# Editing a nanobody against a bacterial aspartyl protease

The target is a bacterial aspartyl protease: MDDVGLLRTTIEVQNWELRGPRRELREALVDTGSEYTWIPRRVLEELEIVAQRLQSFEVADGRHIERHIGYALIRVAGMEAPDLVVFAEPGDMTLLGAHSLEGLNLKLDPIRRELIPAGPVITASA

The starting nanobody, numbered sequentially rather than by an antibody scheme: QVQLVESGGALVQPGGSLRLSCAASGFTYSISLDRWYRQAPGKEREWVAGILSFGGPTKYEDSVKGRFTISRDDARNTVYLQMNSLKPEDTAVYYCAKIVFIPGEEPTEYWGQGTQVTVSS

A model of the two together, with the target as the first chain:
Amino acid sequence: MDDVGLLRTTIEVQNWELRGPRRELREALVDTGSEYTWIPRRVLEELEIVAQRLQSFEVADGRHIERHIGYALIRVAGMEAPDLVVFAEPGDMTLLGAHSLEGLNLKLDPIRRELIPAGPVITASA
Amino acid sequence: QVQLVESGGALVQPGGSLRLSCAASGFTYSISLDRWYRQAPGKEREWVAGILSFGGPTKYEDSVKGRFTISRDDARNTVYLQMNSLKPEDTAVYYCAKIVFIPGEEPTEYWGQGTQVTVSS
């Protein structure tokens, strides 16, 4: 009677100017099948994050929906990077998406069910 | 290694315009937060404007809003500050700064050497 098999994590969101408060979102679902990270619109607006454009998304049932996207600073597991985020409407999930994981150099360890460093980029230029 | 070089500072009359450039070298293609700061003699350095790379948003300090425009040419890896309607209060050394986000590394901040802007009759 729980989210068996799901990985949830805490993310922090801040305005990309590196100013103002950080908002903690517990229980964000790690979803490597979603390109973008989804954050409740109210949270983004409270952080004064400005929508940059309207983007079309195809959801699992084949419908197309439109949501605003904008830039935020995302912090997960001690790593931080700016990324595009979706302004989620009520009823949307809070998701940590693939693009944010790549920018943070994190990957899902399916055995340990945790986010771990994706590994160093070894530049053996000799 | 990354190096930032500002240029475009000059002596200009009040009401005039200048465009500052901040060229980055030794820098590979990555996400960055670029900022302009200024420091007048005997004063604390103050933030002026910021821009996030690759078509990202901009932000301005209130006293320059509407007069200054920050922009970026990603292909040339250069950040600009267009300064219009200059006032004597804008006299300062202008510095560019870049925070670079590279996957798997802590963000790193780089600074240029500064370029002098003087607004006087």

Every structure and outcome here is a computed prediction, not a measurement.

## Round 1: G50E

Q: G50, in the binder's CDR2, only grazes the target's W16. How does G50E affect the binder compared with the parent sequence, the best design so far?

A: It probably underperforms the parent sequence and is dropped. The variant cannot be placed on the target with confidence. Glycine has no side chain, so there may be too little room beside W16 for a charged glutamate.

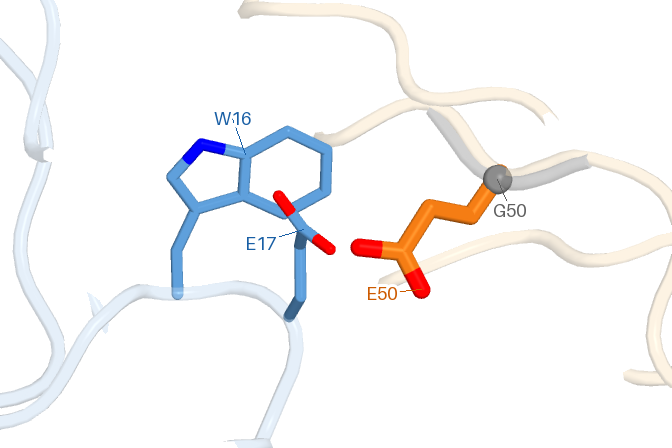
G50E overlaid on the parent's pose near target W16 and E17, with the old residue gray, the new one orange and the target's residues blue. These views use one predicted model apiece and draw its polar contacts as dashes; the text goes by what most predictions agree on, which may be fewer bonds.

## Round 2: R35I and F101I

Q: R35 in CDR1 hydrogen-bonds to the backbone of target E17, and F101 in CDR3 rests against target L73 and P82. What effect do R35I and F101I have on affinity?

A: Predicted affinity decreases, and neither edit is kept. No reliable binding arrangement emerges. An isoleucine side chain can supply neither arginine's hydrogen bond nor phenylalanine's broad, flat face, so either edit could be responsible.

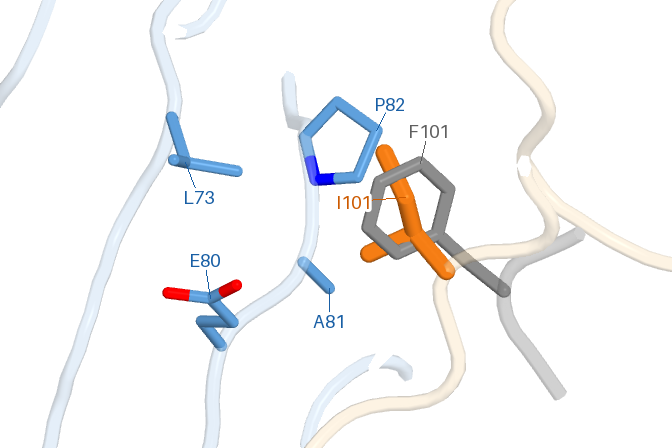
F101I overlaid on the parent's pose, with target L73, E80, A81 and P82.

## Round 3: G56V

Q: G56 in CDR2 brushes the target's Y71. Is the G56V variant a weaker or stronger partner for the target?

A: Weaker, the prediction suggests, so the parent sequence stands. Where the variant sits is uncertain. Valine branches close to the backbone and may disfavor the shape this loop needs.

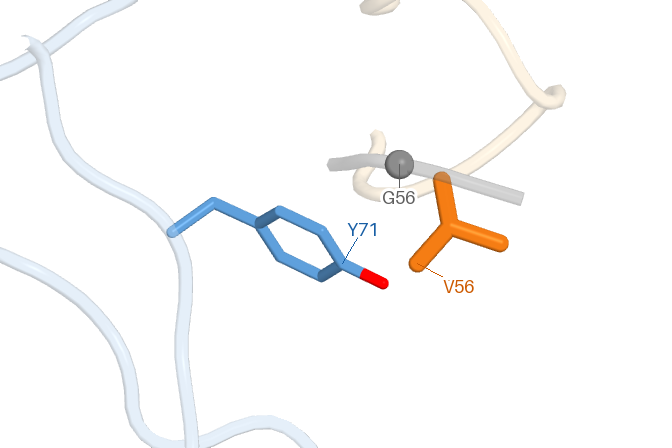
G56V beside target Y71.

## Round 4: L33N

Q: L33 in CDR1 lies against the target's W16 and L18. Does L33N make the nanobody a weaker binder?

A: Yes, it is predicted to be weaker, and the edit is discarded. The modelled complex is too uncertain to show new contacts. Asparagine is close to leucine in size but polar, which likely suits this hydrophobic patch poorly.

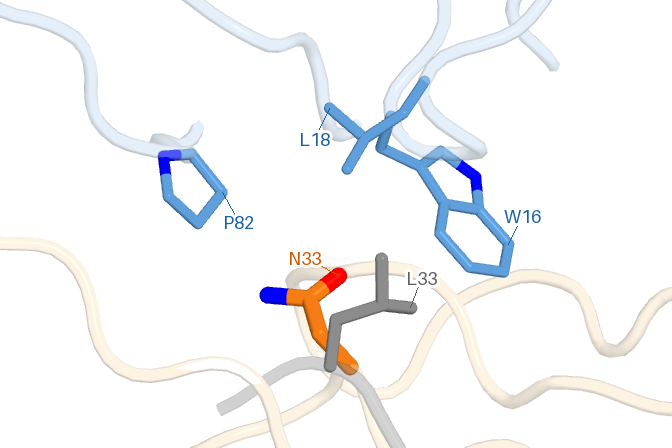
L33N superimposed on the parent's pose, near target W16, L18 and P82.

## Round 5: P57L

Q: P57 in CDR2 contacts the target's W16 and Y71. Is it true that P57L would leave binding unaffected?

A: Yes, predicted binding is essentially unaffected, and the parent sequence keeps its proline. L57 retains both aromatic partners and reaches target Q52. Elsewhere, binder W47 meets target R19, and binder F54 meets target Y71 and D83. Either nonpolar residue seems adequate at 57, though the contacts do not explain why the extra packing brings no gain.

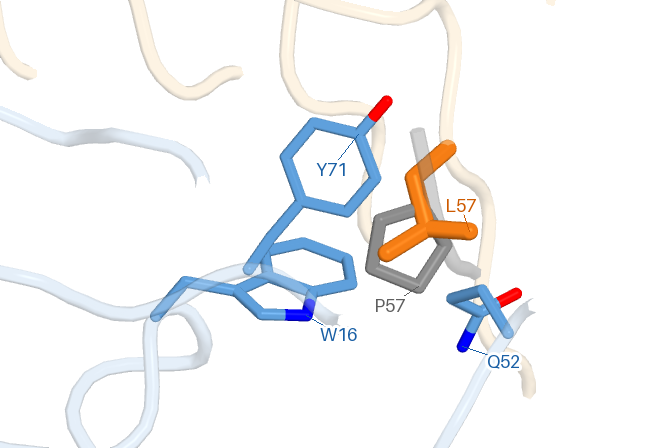
P57L with target W16, Q52 and Y71.

## Round 6: F101K

Q: The ring of F101 in CDR3 covers target L73 and P82. At a best estimate, does F101K strengthen, weaken or preserve binding?

A: It weakens binding, by this computed estimate, and F101 stays. The variant has no dependable placement. Lysine probably gives up the ring's packing while bringing a charge onto nonpolar surface.

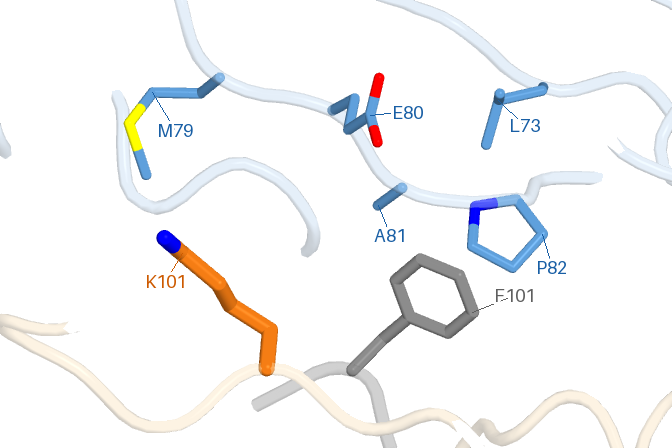
F101K overlaid on the parent's pose, among target L73, M79, E80, A81 and P82.

## Round 7: F54I and G56D

Q: In CDR2, F54 has no consistent contact with the target, and G56 just skims target Y71. How does a variant with F54I and G56D compare with the parent sequence?

A: It is predicted to outperform it by a wide margin, and both edits are carried forward. I54 settles against target Y71, P82 and D83, while D56 finds no lasting partner. The binder's framework residue W47 also gains contact with target R19. The smaller isoleucine may fit where phenylalanine does not, but aspartate could help by shaping the loop, so the gain belongs to the pair.

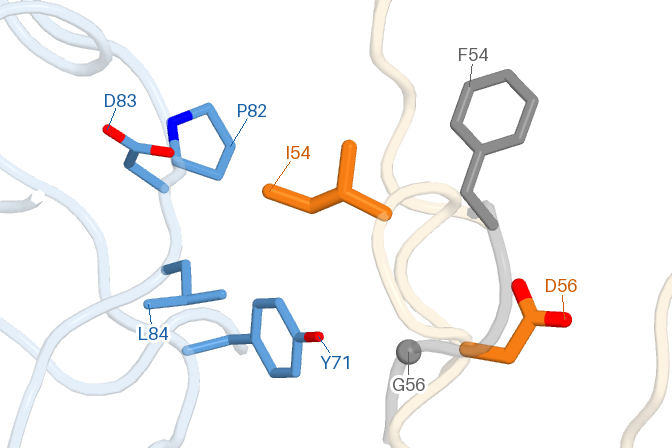
F54I and G56D with target Y71, P82, D83 and L84.

## Round 8: G50V and P57W

Q: In CDR2, G50 lightly touches target W16, and P57 sits against both W16 and Y71. What do G50V and P57W do to affinity?

A: Predicted affinity decreases sharply, and both edits are dropped. No trustworthy pose results. Each adds bulk near W16, so crowding is plausible, though it cannot be pinned on either one.

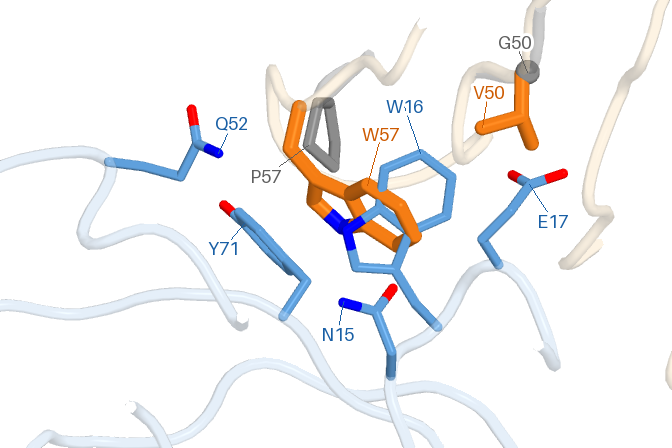
G50V and P57W laid over the parent's pose, near target W16, E17, Q52 and Y71.

## Round 9: I31L

Q: I31 in CDR1 leans on the target's P82. Is the I31L variant a weaker or stronger partner?

A: Much weaker, it appears from the prediction, so I31 remains. L31 still touches P82, but binder I54 loses target D83 and binder P103 loses target G103. Leucine and isoleucine differ only in branching, which suggests that the exact shape here helps position the neighboring loops.

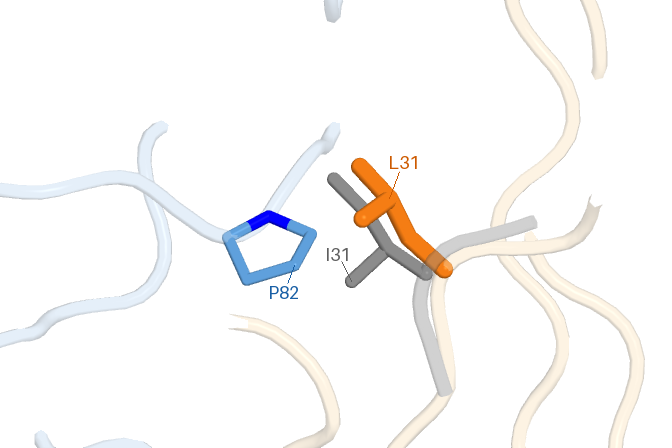
I31L next to target P82.

## Round 10: L33V

Q: In the current parent sequence, L33 of CDR1 contacts target W16, E17 and L18. Does L33V make the nanobody a weaker binder?

A: No, a stronger one is predicted, and L33V joins the parent sequence. V33 keeps W16 and L18 but lets go of E17, while binder F101 gains target L18, E80 and A81. A shorter side chain that is still hydrophobic may let CDR3 settle closer.

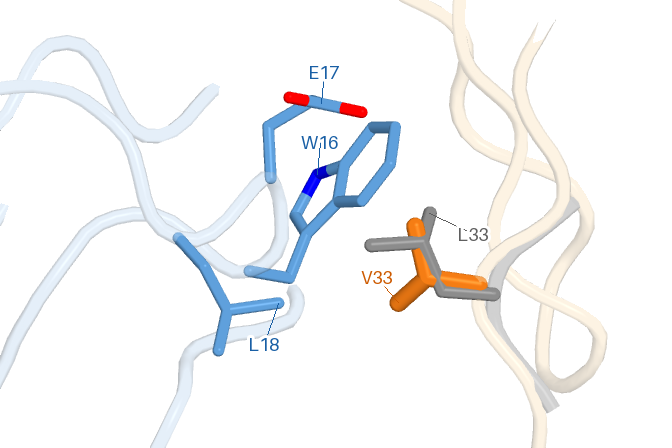
L33V with target W16, E17 and L18.

## Round 11: S30G and P107R

Q: S30 in CDR1 makes no persistent target contact, while P107 in CDR3 rests on target E80. Would S30G and P107R leave binding unaffected?

A: No, binding is expected to rise, and both edits are kept. R107 forms a salt bridge with E80, although it also approaches the like-charged target R75. G30 has no regular partner. Binder I99 picks up target L18 as binder V33 loses it, and binder F101 loses target A81. The salt bridge plausibly outweighs the repulsion, but a contribution from glycine's flexibility cannot be excluded.

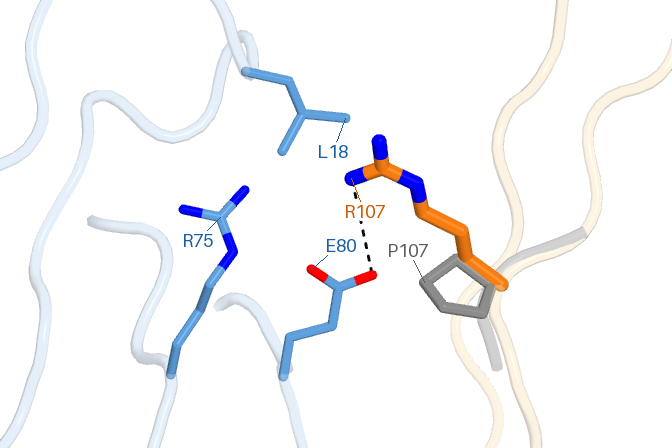
P107R with target L18, R75 and E80.

## Round 12: I51F and T58L

Q: I51 and T58, both in CDR2, make only glancing contact with target W16. Are I51F and T58L likely to strengthen, weaken or preserve binding?

A: They weaken it greatly, by this computed estimate, and are discarded. The variant's position on the target is unresolved. Such marginal contacts do not explain the drop; the larger side chains may disturb the structure that supports CDR2.

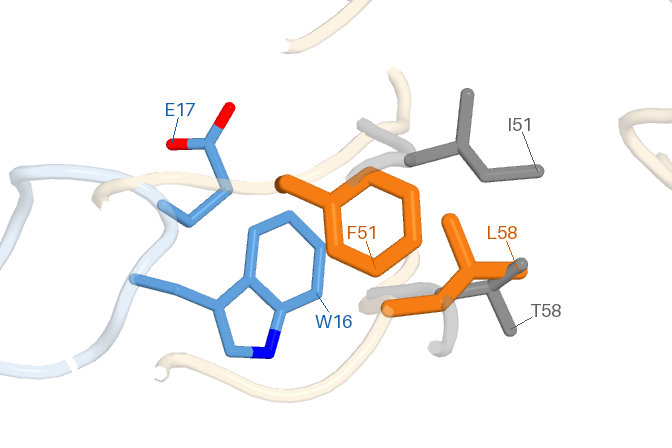
I51F and T58L superimposed on the parent's pose, with target W16 and E17.

## Round 13: F27P and V33M

Q: In CDR1, F27 has no stable contact with the target, and V33 sits against target W16. How does the binder fare with F27P and V33M?

A: It probably underperforms the parent sequence, which is retained. P27 likewise finds no partner, and M33 touches target W16 and L18. Target E17, however, loses its packing and salt bridge with binder R35 and its hydrogen bond with binder W47. The longer methionine may displace these polar contacts, or proline may distort CDR1.

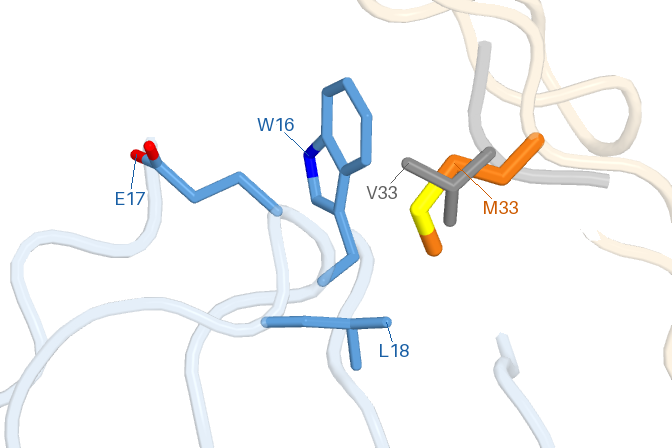
V33M beside target W16, E17 and L18.

## Round 14: V33N and G50K

Q: V33 in CDR1 contacts target W16, and G50 in CDR2 grazes target W16 and E17. What is the effect of V33N and G50K on affinity?

A: Computed affinity falls steeply, and neither edit is adopted. No convincing complex is predicted. Asparagine at 33 is already unfavorable alone in round 4. Variants with acidic, nonpolar and basic residues at 50 all fare worse, hinting that space matters there more than charge.

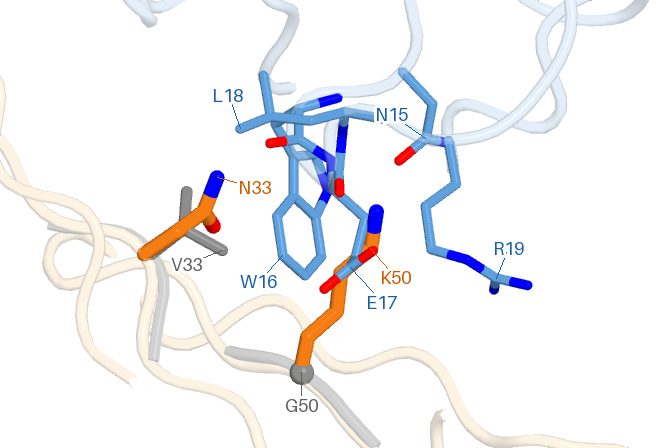
V33N and G50K overlaid on the parent's pose, along target N15 through R19.

## Round 15: V33W and I99N

Q: V33 in CDR1 rests on target W16, and I99 in CDR3 on target L18. Is the variant with V33W and I99N a weaker or stronger partner?

A: Far weaker, as modelled, so the parent sequence stands. W33 spans target W16, E17 and L18, while N99 hardly reaches L18. Binder K59 gains a salt bridge with E17 and binder R107 meets L18, but binder R35 loses its hydrogen bond, packing and salt bridge with E17. Tryptophan may push R35 aside, and asparagine may leave L18 poorly covered.

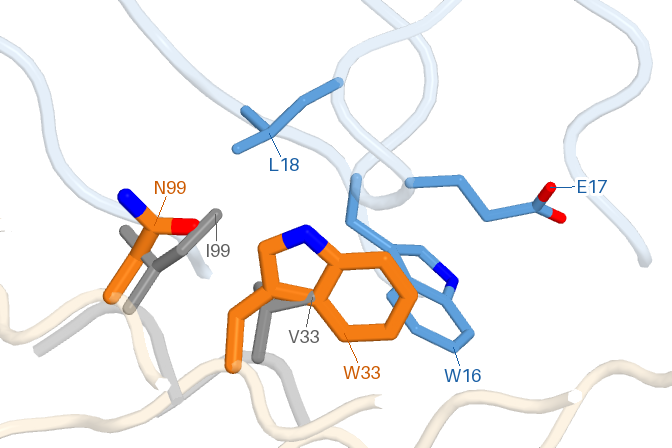
V33W and I99N with target W16, E17 and L18.

## Round 16: I54T

Q: I54 in CDR2 now lies against target Y71 and D83. Does I54T make the nanobody a weaker binder?

A: No, predicted binding is about the same, and the parent sequence keeps I54. T54 holds on to Y71 but not D83. Threonine branches as isoleucine does, so a compact shape against Y71 may be enough.

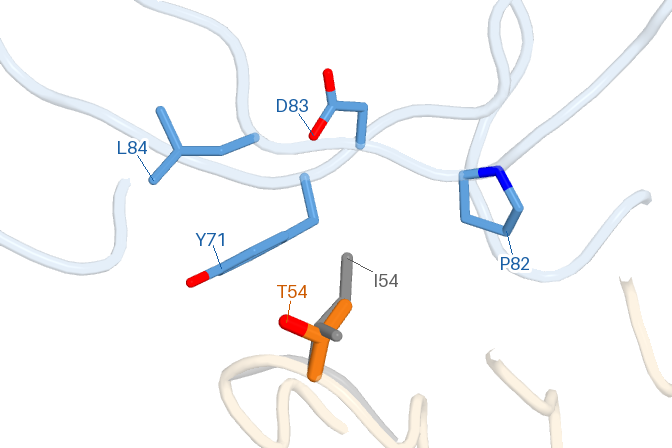
I54T near target Y71, P82, D83 and L84.

## Round 17: V33M and G55Q

Q: V33 in CDR1 touches target W16, while G55 in CDR2 skims target Q52 and Y71. Is it true that V33M and G55Q would leave binding unaffected?

A: No, predicted binding drops a long way, and both edits are set aside. M33 reaches target W16, L18 and P82, and Q55 hydrogen-bonds to target R53 and Y71. Binder R35 gains a hydrogen bond to the W16 backbone, and binder K59 moves its salt bridge from target E48 to E17. As in round 13, E17 loses its salt bridge with R35 and its hydrogen bond with binder W47. That repetition casts suspicion on methionine, although V33M is not tested alone.

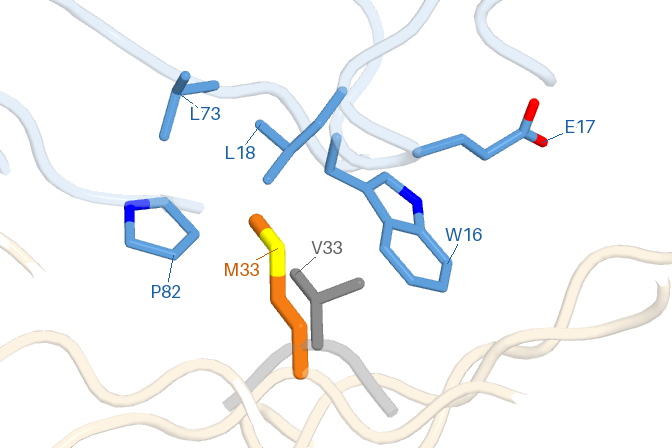
V33M among target W16, E17, L18, L73 and P82.

## Round 18: L52Y and I54L

Q: In CDR2, L52 nestles among target W16, Y71 and P82, and I54 contacts target Y71 and D83. At a best estimate, do L52Y and I54L strengthen, weaken or preserve binding?

A: They weaken it severely, by this prediction, and are not kept. The variant cannot be positioned reliably. Tyrosine may be too large for the space leucine fills, though altered branching at 54 could also contribute.

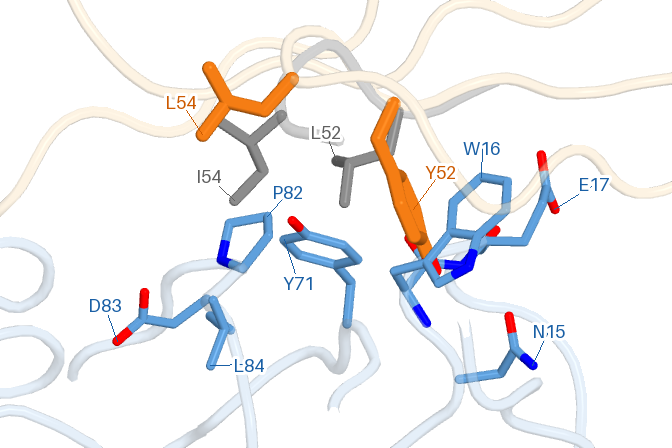
L52Y and I54L laid over the parent's pose, near target W16, Y71, P82 and D83.

## The design with S30G, L33V, F54I, G56D and P107R

The best design overall comes from round 11. It ranks far above the start, and its interface is predicted with confidence.

Its sequence: QVQLVESGGALVQPGGSLRLSCAASGFTYGISVDRWYRQAPGKEREWVAGILSIGDPTKYEDSVKGRFTISRDDARNTVYLQMNSLKPEDTAVYYCAKIVFIPGEERTEYWGQGTQVTVSS

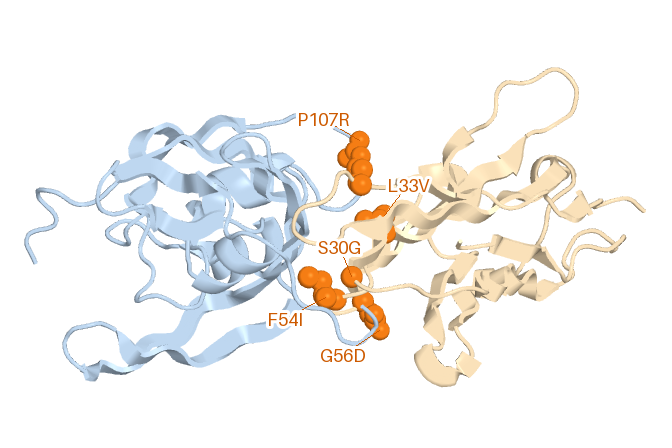
The whole final complex, with the target pale blue, the binder pale orange and the side chains that differ from the start as orange spheres.

## What this target wants from a binder

The predictions favor closely fitted hydrophobic side chains over the target's W16, L18, Y71, L73 and P82. The binder supplies isoleucine at 31 and 99, a small valine at 33, leucine at 52 and an aromatic ring at 101. Position 54 accepts isoleucine or threonine, and 57 proline or leucine.

They also favor polar partners for the surrounding glutamates: binder R35 and W47 for target E17, binder K59 for target E48, and binder R107 for target E80.

They disfavor asparagine at binder position 33, lysine at 101, leucine at 31, valine at 56 and glutamate at 50. Paired edits further caution against added bulk at 33, 50 and 52, or at 51 and 58 together. Extra contacts alone do not ensure better predicted binding, particularly when R35's hold on target E17 is loosened.